Minibinder replacements against bacterial aspartate 1-decarboxylase

A phenylalanine at the end of a short, acidic helix is the landmark of this site on bacterial aspartate 1-decarboxylase, the enzyme that makes β-alanine. The starting design is a helical minibinder of 63 residues. All structures and binding outcomes here come from computational prediction, and none has been measured.

Target sequence: MLRAFLRSKIHRATVTHVDVEYEGSLSLDEDLMTAAGLWPFERIDVWNVSNGERFSTYIIRGEKGSRQVGVYGAAGRKVKVGDIIIIAAYAYLEDDEVEFFTPKIVLMEEGNRIGRVK

Starting binder: GEEEIRALFRELMREYGLDYSEEQVEQFMAKFLKKAEELSPEELEAYMRKHARVQARFFGRRR

The predicted pose of the binder on its target:
Amino acid sequence: MLRAFLRSKIHRATVTHVDVEYEGSLSLDEDLMTAAGLWPFERIDVWNVSNGERFSTYIIRGEKGSRQVGVYGAAGRKVKVGDIIIIAAYAYLEDDEVEFFTPKIVLMEEGNRIGRVK
Amino acid sequence: GEEEIRALFRELMREYGLDYSEEQVEQFMAKFLKKAEELSPEELEAYMRKHARVQARFFGRRR
Repeated sequence: MLRAFLRSKIHRATVTHVDVEYEGSLSLDEDLMTAAGLWPFERIDVWNVSNGERFSTYIIRGEKGSRQVGVYGAAGRKVKVGDIIIIAAYAYLEDDEVEFFTPKIVLMEEGNRIGRVK
Repeated sequence: GEEEIRALFRELMREYGLDYSEEQVEQFMAKFLKKAEELSPEELEAYMRKHARVQARFFGRRR
């Protein structure tokens, strides 16, 4: 039986860019993507700590080293620049894989600097 | 022993294209050392290989 499990989480990133007029997506600094093991076009869930909103979208690659987190399209109505968000991606595991799987969790620091990766 | 388990873990990371932080490596090592209390050396190696195979499906990067 396949079950959804947390695969990757970026904890408490700061939204740096919002544009409702762009095609819907979330742009992530490529360094953040690498640290969290995330891929372009991967589905993510986003939880806005600042206002309680939740939405789903997909990742587009942002400029490496920019520390930017951009929210575009309709999702932009659920965030403001400066909001703190949690980004989560999920994997589907078979029952016999569960014991052998550990998610990757990135704890963000001020200015969207990558902190602990656990 | 611990050094043998750590050497096997490093070999498996290379074999499966896994790249982990120091904190993650120590977390995995703690898990494997605890399993070593329950498993024979051969069973532990099989356990560690299964772990690497599952992790690689989701996080493995090649080249």

The binder's third helix lies across target Phe100 and Phe101 and reaches target Arg7. Its second helix runs from target Arg116, Val117 and Lys118 toward target Glu99. Replacements are always in the binder. Each mutant is built on and compared with the baseline, the best design so far.

The first mutant is R61H, at a loop arginine that rests against target Trp39. Predicted binding is essentially unchanged, and the starting design remains the baseline. His61 finds no lasting partner, which suggests that the arginine's contact is worth little.

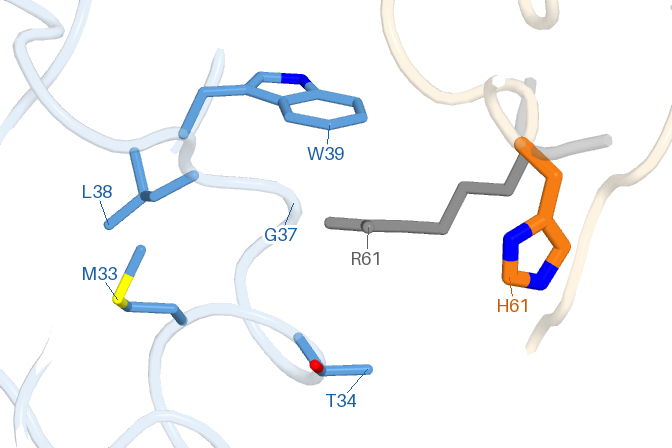
R61H near target Gly37 and Trp39, with the old side chain in gray, the new one in orange and target residues in blue. Throughout, dashed lines are the polar contacts of just the one model drawn; the text follows the consensus of the predictions, so the two can differ.

E23W+Q24W+V54Y replaces Glu23, which forms a salt bridge with target Arg116; Gln24, which lies against target Val117 and Lys118; and Val54, which meets target Glu97, Phe100 and Phe101. The combination is expected to reduce affinity greatly. The binder can no longer be placed reliably, so its contacts cannot be read. Crowding by the large rings is plausible, but no single replacement can be blamed.

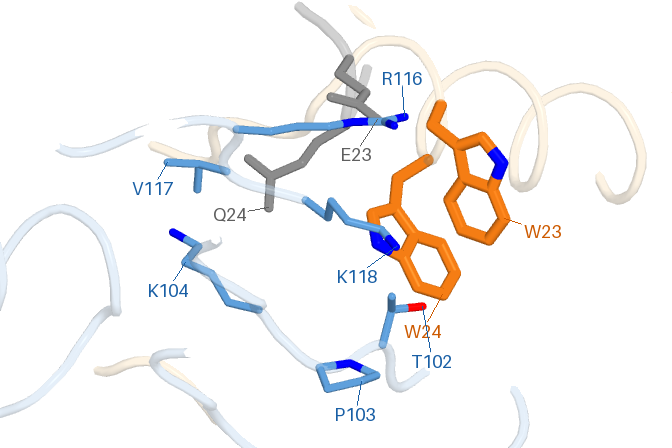
Q24W and E23W beside target Arg116, Val117 and Lys118.

In E23Q+F28Y+Y47F, the original Glu23 pairs with target Arg116, Phe28 leans on target Thr102, and Tyr47 hydrogen-bonds to target Glu99 while touching Phe100. Predicted binding is reduced. Both new rings still pack, but the salt bridge and the Glu99 hydrogen bond are gone, as is the backbone bond from binder Phe58 to target Arg7. These polar losses may share the cost.

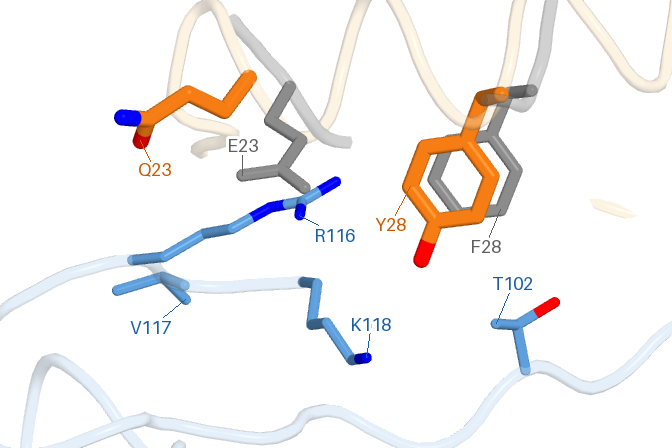
E23Q and F28Y with target Thr102 and Arg116.

Q24M exchanges the glutamine lying against target Val117 and Lys118. It is expected to enhance affinity and becomes the baseline. Met24 keeps both neighbors and adds target Lys104, which binder Asp19 and Tyr20 now also engage, while binder Phe59 reaches target Gly37. Drawing Lys104 further into the interface probably helps, and flexible methionine suits the hydrocarbon stem of a lysine.

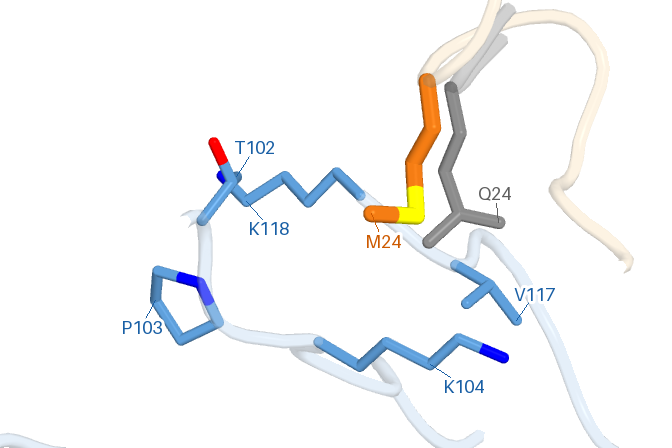
Q24M among target Lys104, Val117 and Lys118.

F59Y+R61E alters Phe59, nestled among target Arg7, Gly37, Phe101, Pro103 and Lys104, and Arg61, which now only grazes target Met33, Thr34 and Gly37. The pair is predicted to be very harmful. Tyr59 hydrogen-bonds to the backbone of target Arg7 and Lys104, but binder Phe58 and Asp19 lose their backbone bonds to those residues, and Glu61 holds nothing. The added hydroxyl may displace better interactions, although the charge reversal could also contribute.

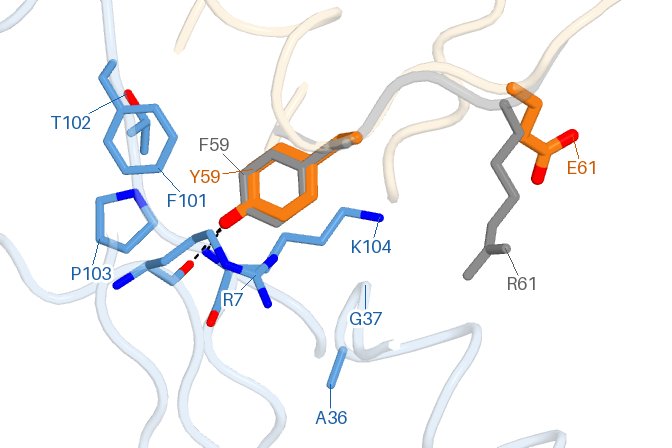
F59Y and R61E with target Arg7, Phe101 and Lys104.

M24E puts an acid in place of the methionine touching target Lys104, Val117 and Lys118. The replacement is predicted to be harmless but no real gain, so Met24 stays. Glu24 forms a salt bridge with Lys104 and keeps the other packing. This may be offset by losing the bond from binder Asp19 to Lys104 and the contact of binder Phe59 with target Pro103.

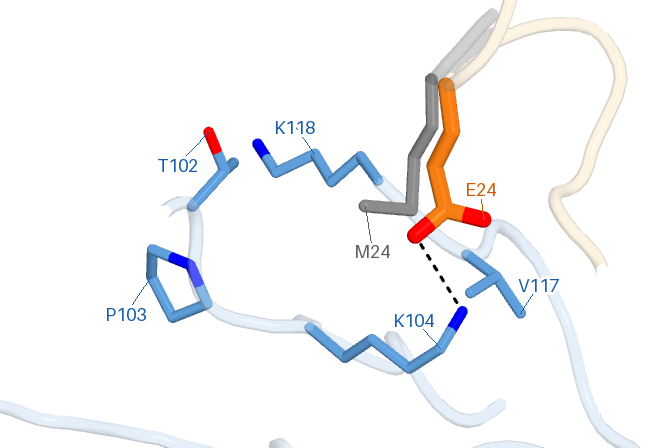
M24E beside target Lys104, Val117 and Lys118.

F28H changes the ring that leans on target Thr102. Predicted binding is reduced. His28 hydrogen-bonds to that threonine and some packing appears elsewhere, but binder Asp19 and Tyr20 lose their hold on target Lys104, and binder Ser21 stops packing against target Val117. In this setting, the new bond seems not to repay a loosened binder loop.

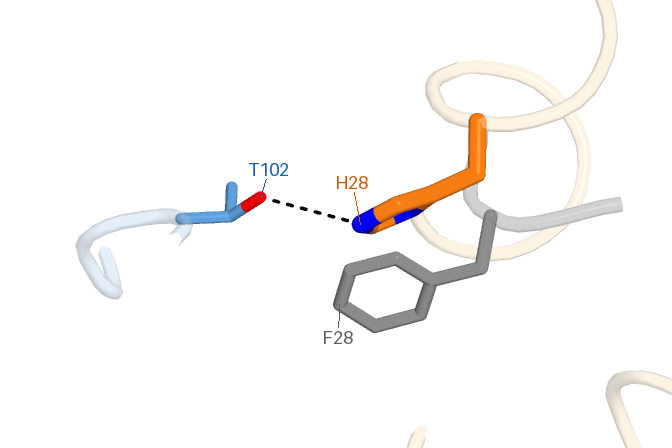
F28H next to target Thr102.

K31M removes the amine that hydrogen-bonds to the backbone of target Glu99. This is expected to reduce affinity. Met31 makes no stable contact, binder Tyr47 also loses its bond to Glu99, and the binder loop slips from target Lys104. Methionine has much of lysine's reach but no side-chain donor, which probably explains the loss.

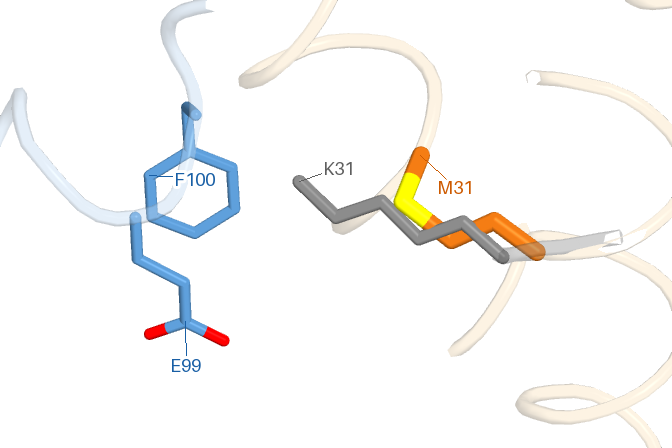
K31M near target Glu99 and Phe100.

F28L+Q55E+R61E involves Phe28, against target Thr102; Gln55, bonded to that threonine's backbone; and the loosely held Arg61. The mutant is predicted to be harmful. Leu28 hardly reaches Thr102 and Glu61 is unengaged, while Glu55 keeps the backbone bond and packs against target Phe101 and Thr102. Thinner packing at position 28 could be responsible, as could extra negative charge near an acidic target helix.

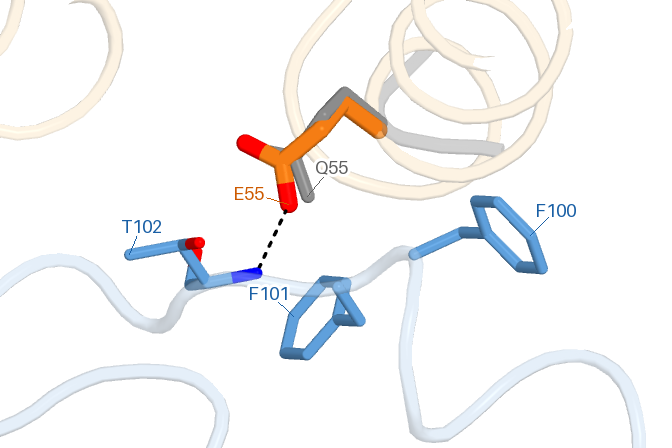
Q55E with target Phe100, Phe101 and Thr102.

R57L+R61H replaces Arg57, the salt-bridge partner of target Glu97, and Arg61, which skims the surface near target Thr34. Predicted binding is reduced. Leu57 only brushes Glu97, and His61 has no steady partner. Since R61H alone makes little difference in the starting design, the lost salt bridge is the likelier cause.

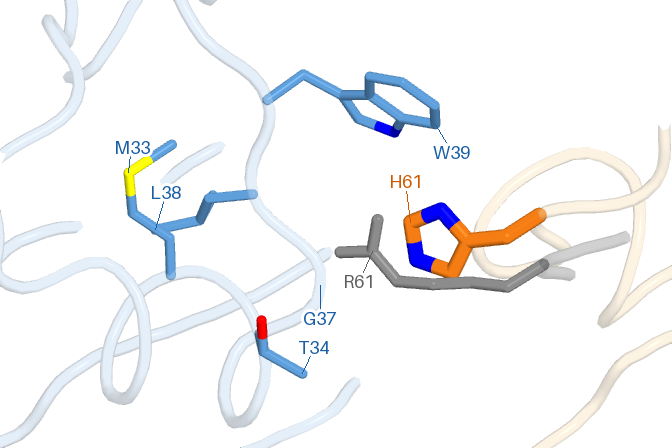
R61H near target Met33, Thr34 and Gly37.

Y47N+R57Y changes Tyr47, which contacts target Glu99 and Phe100, and Arg57, paired with target Glu97. Together they are expected to reduce affinity sharply. Asn47 still touches Phe100, but neither new residue bonds to its glutamate. Binder His51 gains a hydrogen bond to target Thr102, while binder residues 19 to 21 lose contacts. Giving up both bonds to the acidic helix is a plausible cause.

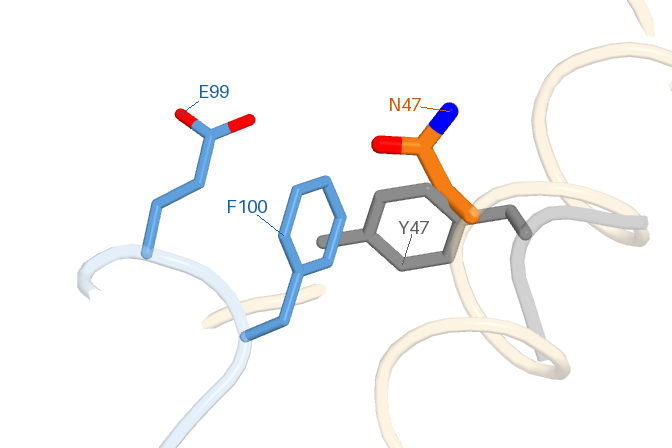
Y47N beside target Glu99 and Phe100.

V54T+F59Y+R61Y alters Val54, against target Glu97 and Phe100; Phe59, between target Arg7 and Lys104; and the peripheral Arg61. Predicted binding is greatly reduced. Thr54 still packs, and Tyr61 finds no lasting contact. Tyr59 again bonds to the target backbone while binder Phe58 and Asp19 lose their backbone bonds. The repeated pattern casts suspicion on F59Y, though neither mutant isolates it.

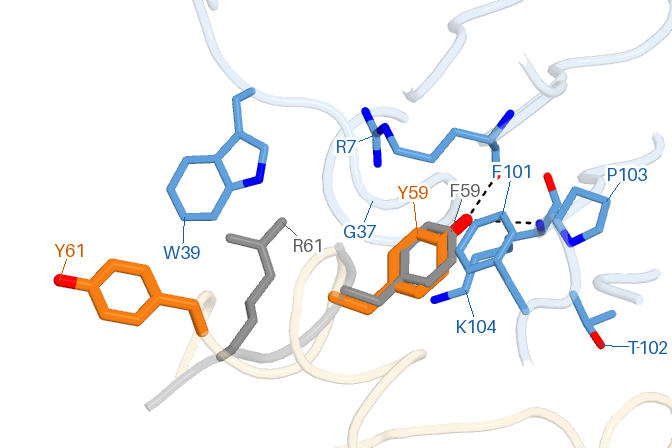
F59Y and R61Y with target Arg7, Trp39 and Lys104.

M24E+H51T replaces Met24, against target Lys104, Val117 and Lys118, and His51, against target Phe100. Predicted binding is improved, and both replacements enter the baseline. Glu24 forms its salt bridge with Lys104, while Thr51 scarcely meets Phe100. Binder Gln27 and Gln55 gain packing against target Lys118 and Thr102, respectively. Because M24E alone is neutral, the gain appears to need H51T, by itself or in concert with Glu24. A smaller side chain may let the helices settle closer to the target.

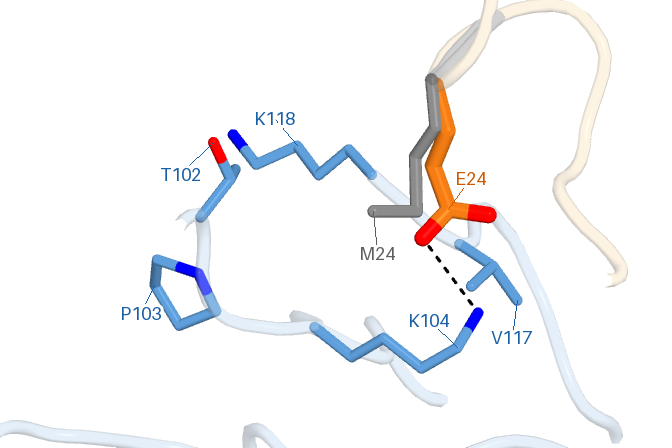
M24E with target Lys104, Val117 and Lys118.

E23H+K31L+R61Y changes Glu23, which contacts target Arg116 and Lys118; Lys31, bonded to the backbone of target Glu99; and Arg61, loosely near target Trp39. The set is predicted to be strongly harmful. His23 touches Arg116 without a salt bridge, Leu31 is disengaged, and Tyr61 just grazes target Thr34. Binder Tyr47 loses its bond to Glu99, as with K31M, so the cost probably reflects several lost polar links.

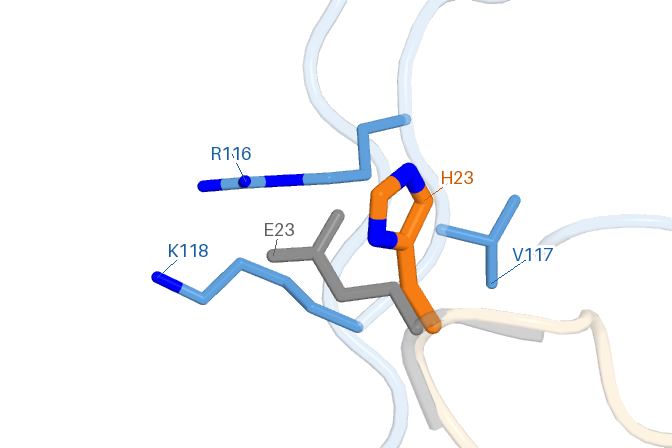
E23H beside target Arg116, Val117 and Lys118.

F9L+F28H+F58Y spans all three helices. Phe9 has no stable target contact, Phe28 leans on target Thr102, and Phe58 lies among target Arg7, Ala91, Leu93 and Phe101. The mutant is expected to enhance affinity, and all three replacements are carried forward. Tyr58 keeps the backbone bond to Arg7 and most of the packing, adding hydrogen bonds to target Glu97 and the backbone of target Tyr92. Leu9 stays off the interface, and His28 only brushes Thr102. F58Y is the likeliest contributor, given its new bonds and the earlier result for F28H, but it is not tested alone.

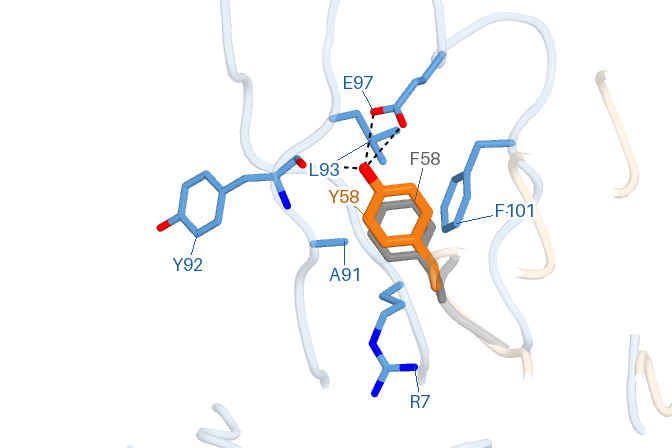
F58Y among target Arg7, Tyr92, Leu93, Glu97 and Phe101.

Q27Y+K50G replaces Gln27, against target Lys118, and Lys50, against target Phe100. Predicted binding is much reduced. Tyr27 reaches both Lys118 and target Thr102, but Gly50 hardly meets Phe100, and binder Lys31 switches its hydrogen bond from target Glu99 to Thr102. Glycine removes packing and may weaken the helix, while the tyrosine may disturb its neighbors.

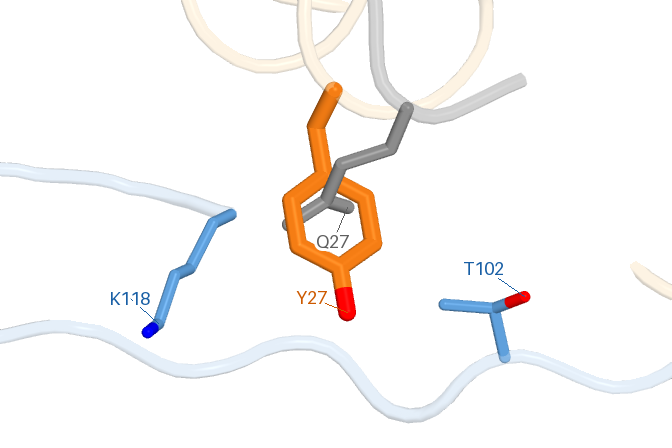
Q27Y with target Thr102 and Lys118.

S21M+T51V+V54L alters Ser21, bonded to the backbone of target Val117; Thr51, at the edge of target Phe100; and Val54, against target Glu97, Phe100 and Phe101. This is expected to reduce affinity severely. Val51 packs against Phe100 and Leu54 adds target Leu93, but Met21 trades the Val117 bond for contact with target Lys104. Binder Glu23 also loses its salt bridge to target Arg116. The extra hydrophobic contact apparently cannot make up for a weaker hold on that strand.

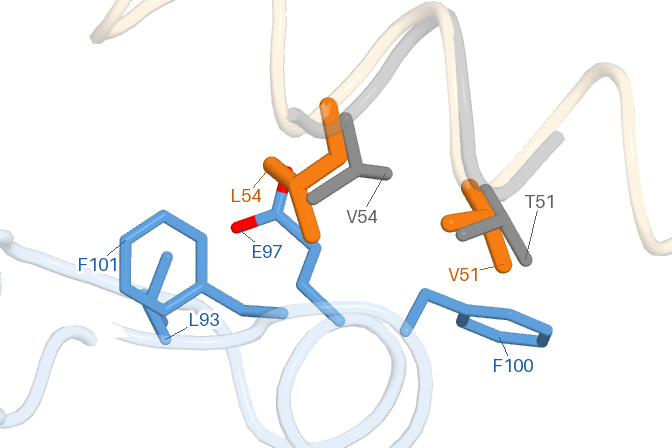
V54L and T51V near target Leu93, Phe100 and Phe101.

T51S trims a methyl group from the threonine that lightly touches target Phe100. The replacement is predicted to be harmful. Ser51 touches Phe100 just as lightly, so the contacts do not explain the result.

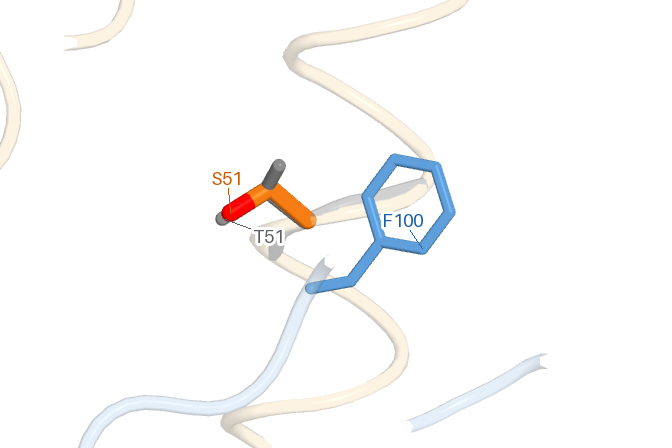
T51S next to target Phe100.

D19R+K50V+R57N changes Asp19, now only grazing target Lys104; Lys50, against target Phe100; and Arg57, paired with target Glu97. Predicted binding is greatly reduced, and no dependable bound arrangement emerges. Loss of the Glu97 salt bridge would fit the other Arg57 mutants, but the three effects cannot be separated.

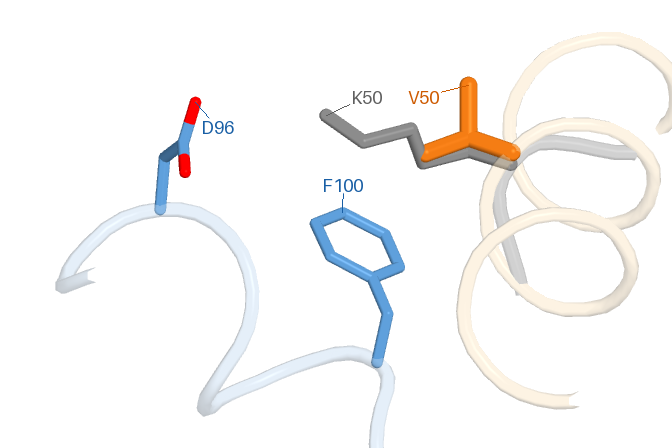
K50V near target Asp96 and Phe100, with the mutant laid onto the baseline's pose.

The best design overall carries F9L+Q24E+F28H+H51T+F58Y relative to the start. Its predicted binding is greatly improved, and its interface is modelled with confidence.

Final binder: GEEEIRALLRELMREYGLDYSEEEVEQHMAKFLKKAEELSPEELEAYMRKTARVQARYFGRRR

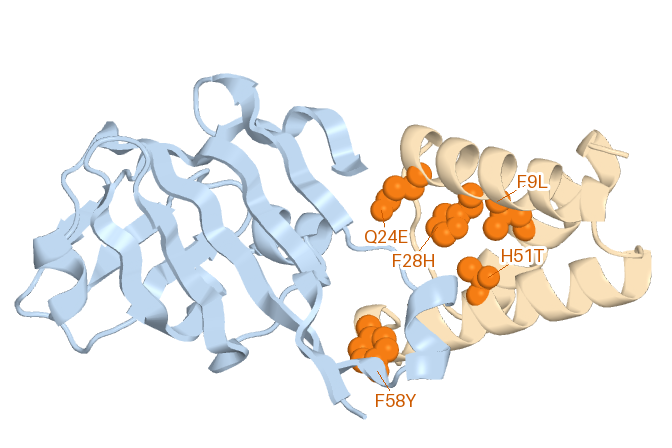
The final complex, with the target in pale blue, the binder in pale orange and side chains that differ from the start as orange spheres.

The predictions favor a binder that covers target Phe100 and Phe101 and surrounds that patch with matched polar groups. Binder Tyr47, Lys50 and a compact Val54 cover Phe100. At position 51, threonine does better than histidine or serine. Binder positions 58 and 59 both hold aromatic rings. The favored design has tyrosine at 58, where the hydroxyl can reach target Tyr92 and Glu97, and phenylalanine at 59, where both tyrosine-bearing mutants fare badly.

Around this core, the predictions favor complementary charge. Binder Lys31, Lys35 and Arg57, with the Tyr47 hydroxyl, meet target Glu99 and Glu97. Binder Glu23 and Glu24 meet target Arg116 and Lys104, although methionine serves about equally at 24 in a direct comparison. Binder Ser21 and Gln55 hydrogen-bond to the target backbone at Val117 and Thr102, and binder Gln27 rests on target Lys118. Position 61 appears to add little.

The predictions disfavor stripping away these polar partners, and they disfavor the mutants with several bulky new rings or with glycine in the third helix, though much of that evidence comes from combined replacements. A new hydrogen bond or packing contact is no assurance of better predicted binding when established contacts are lost along with it.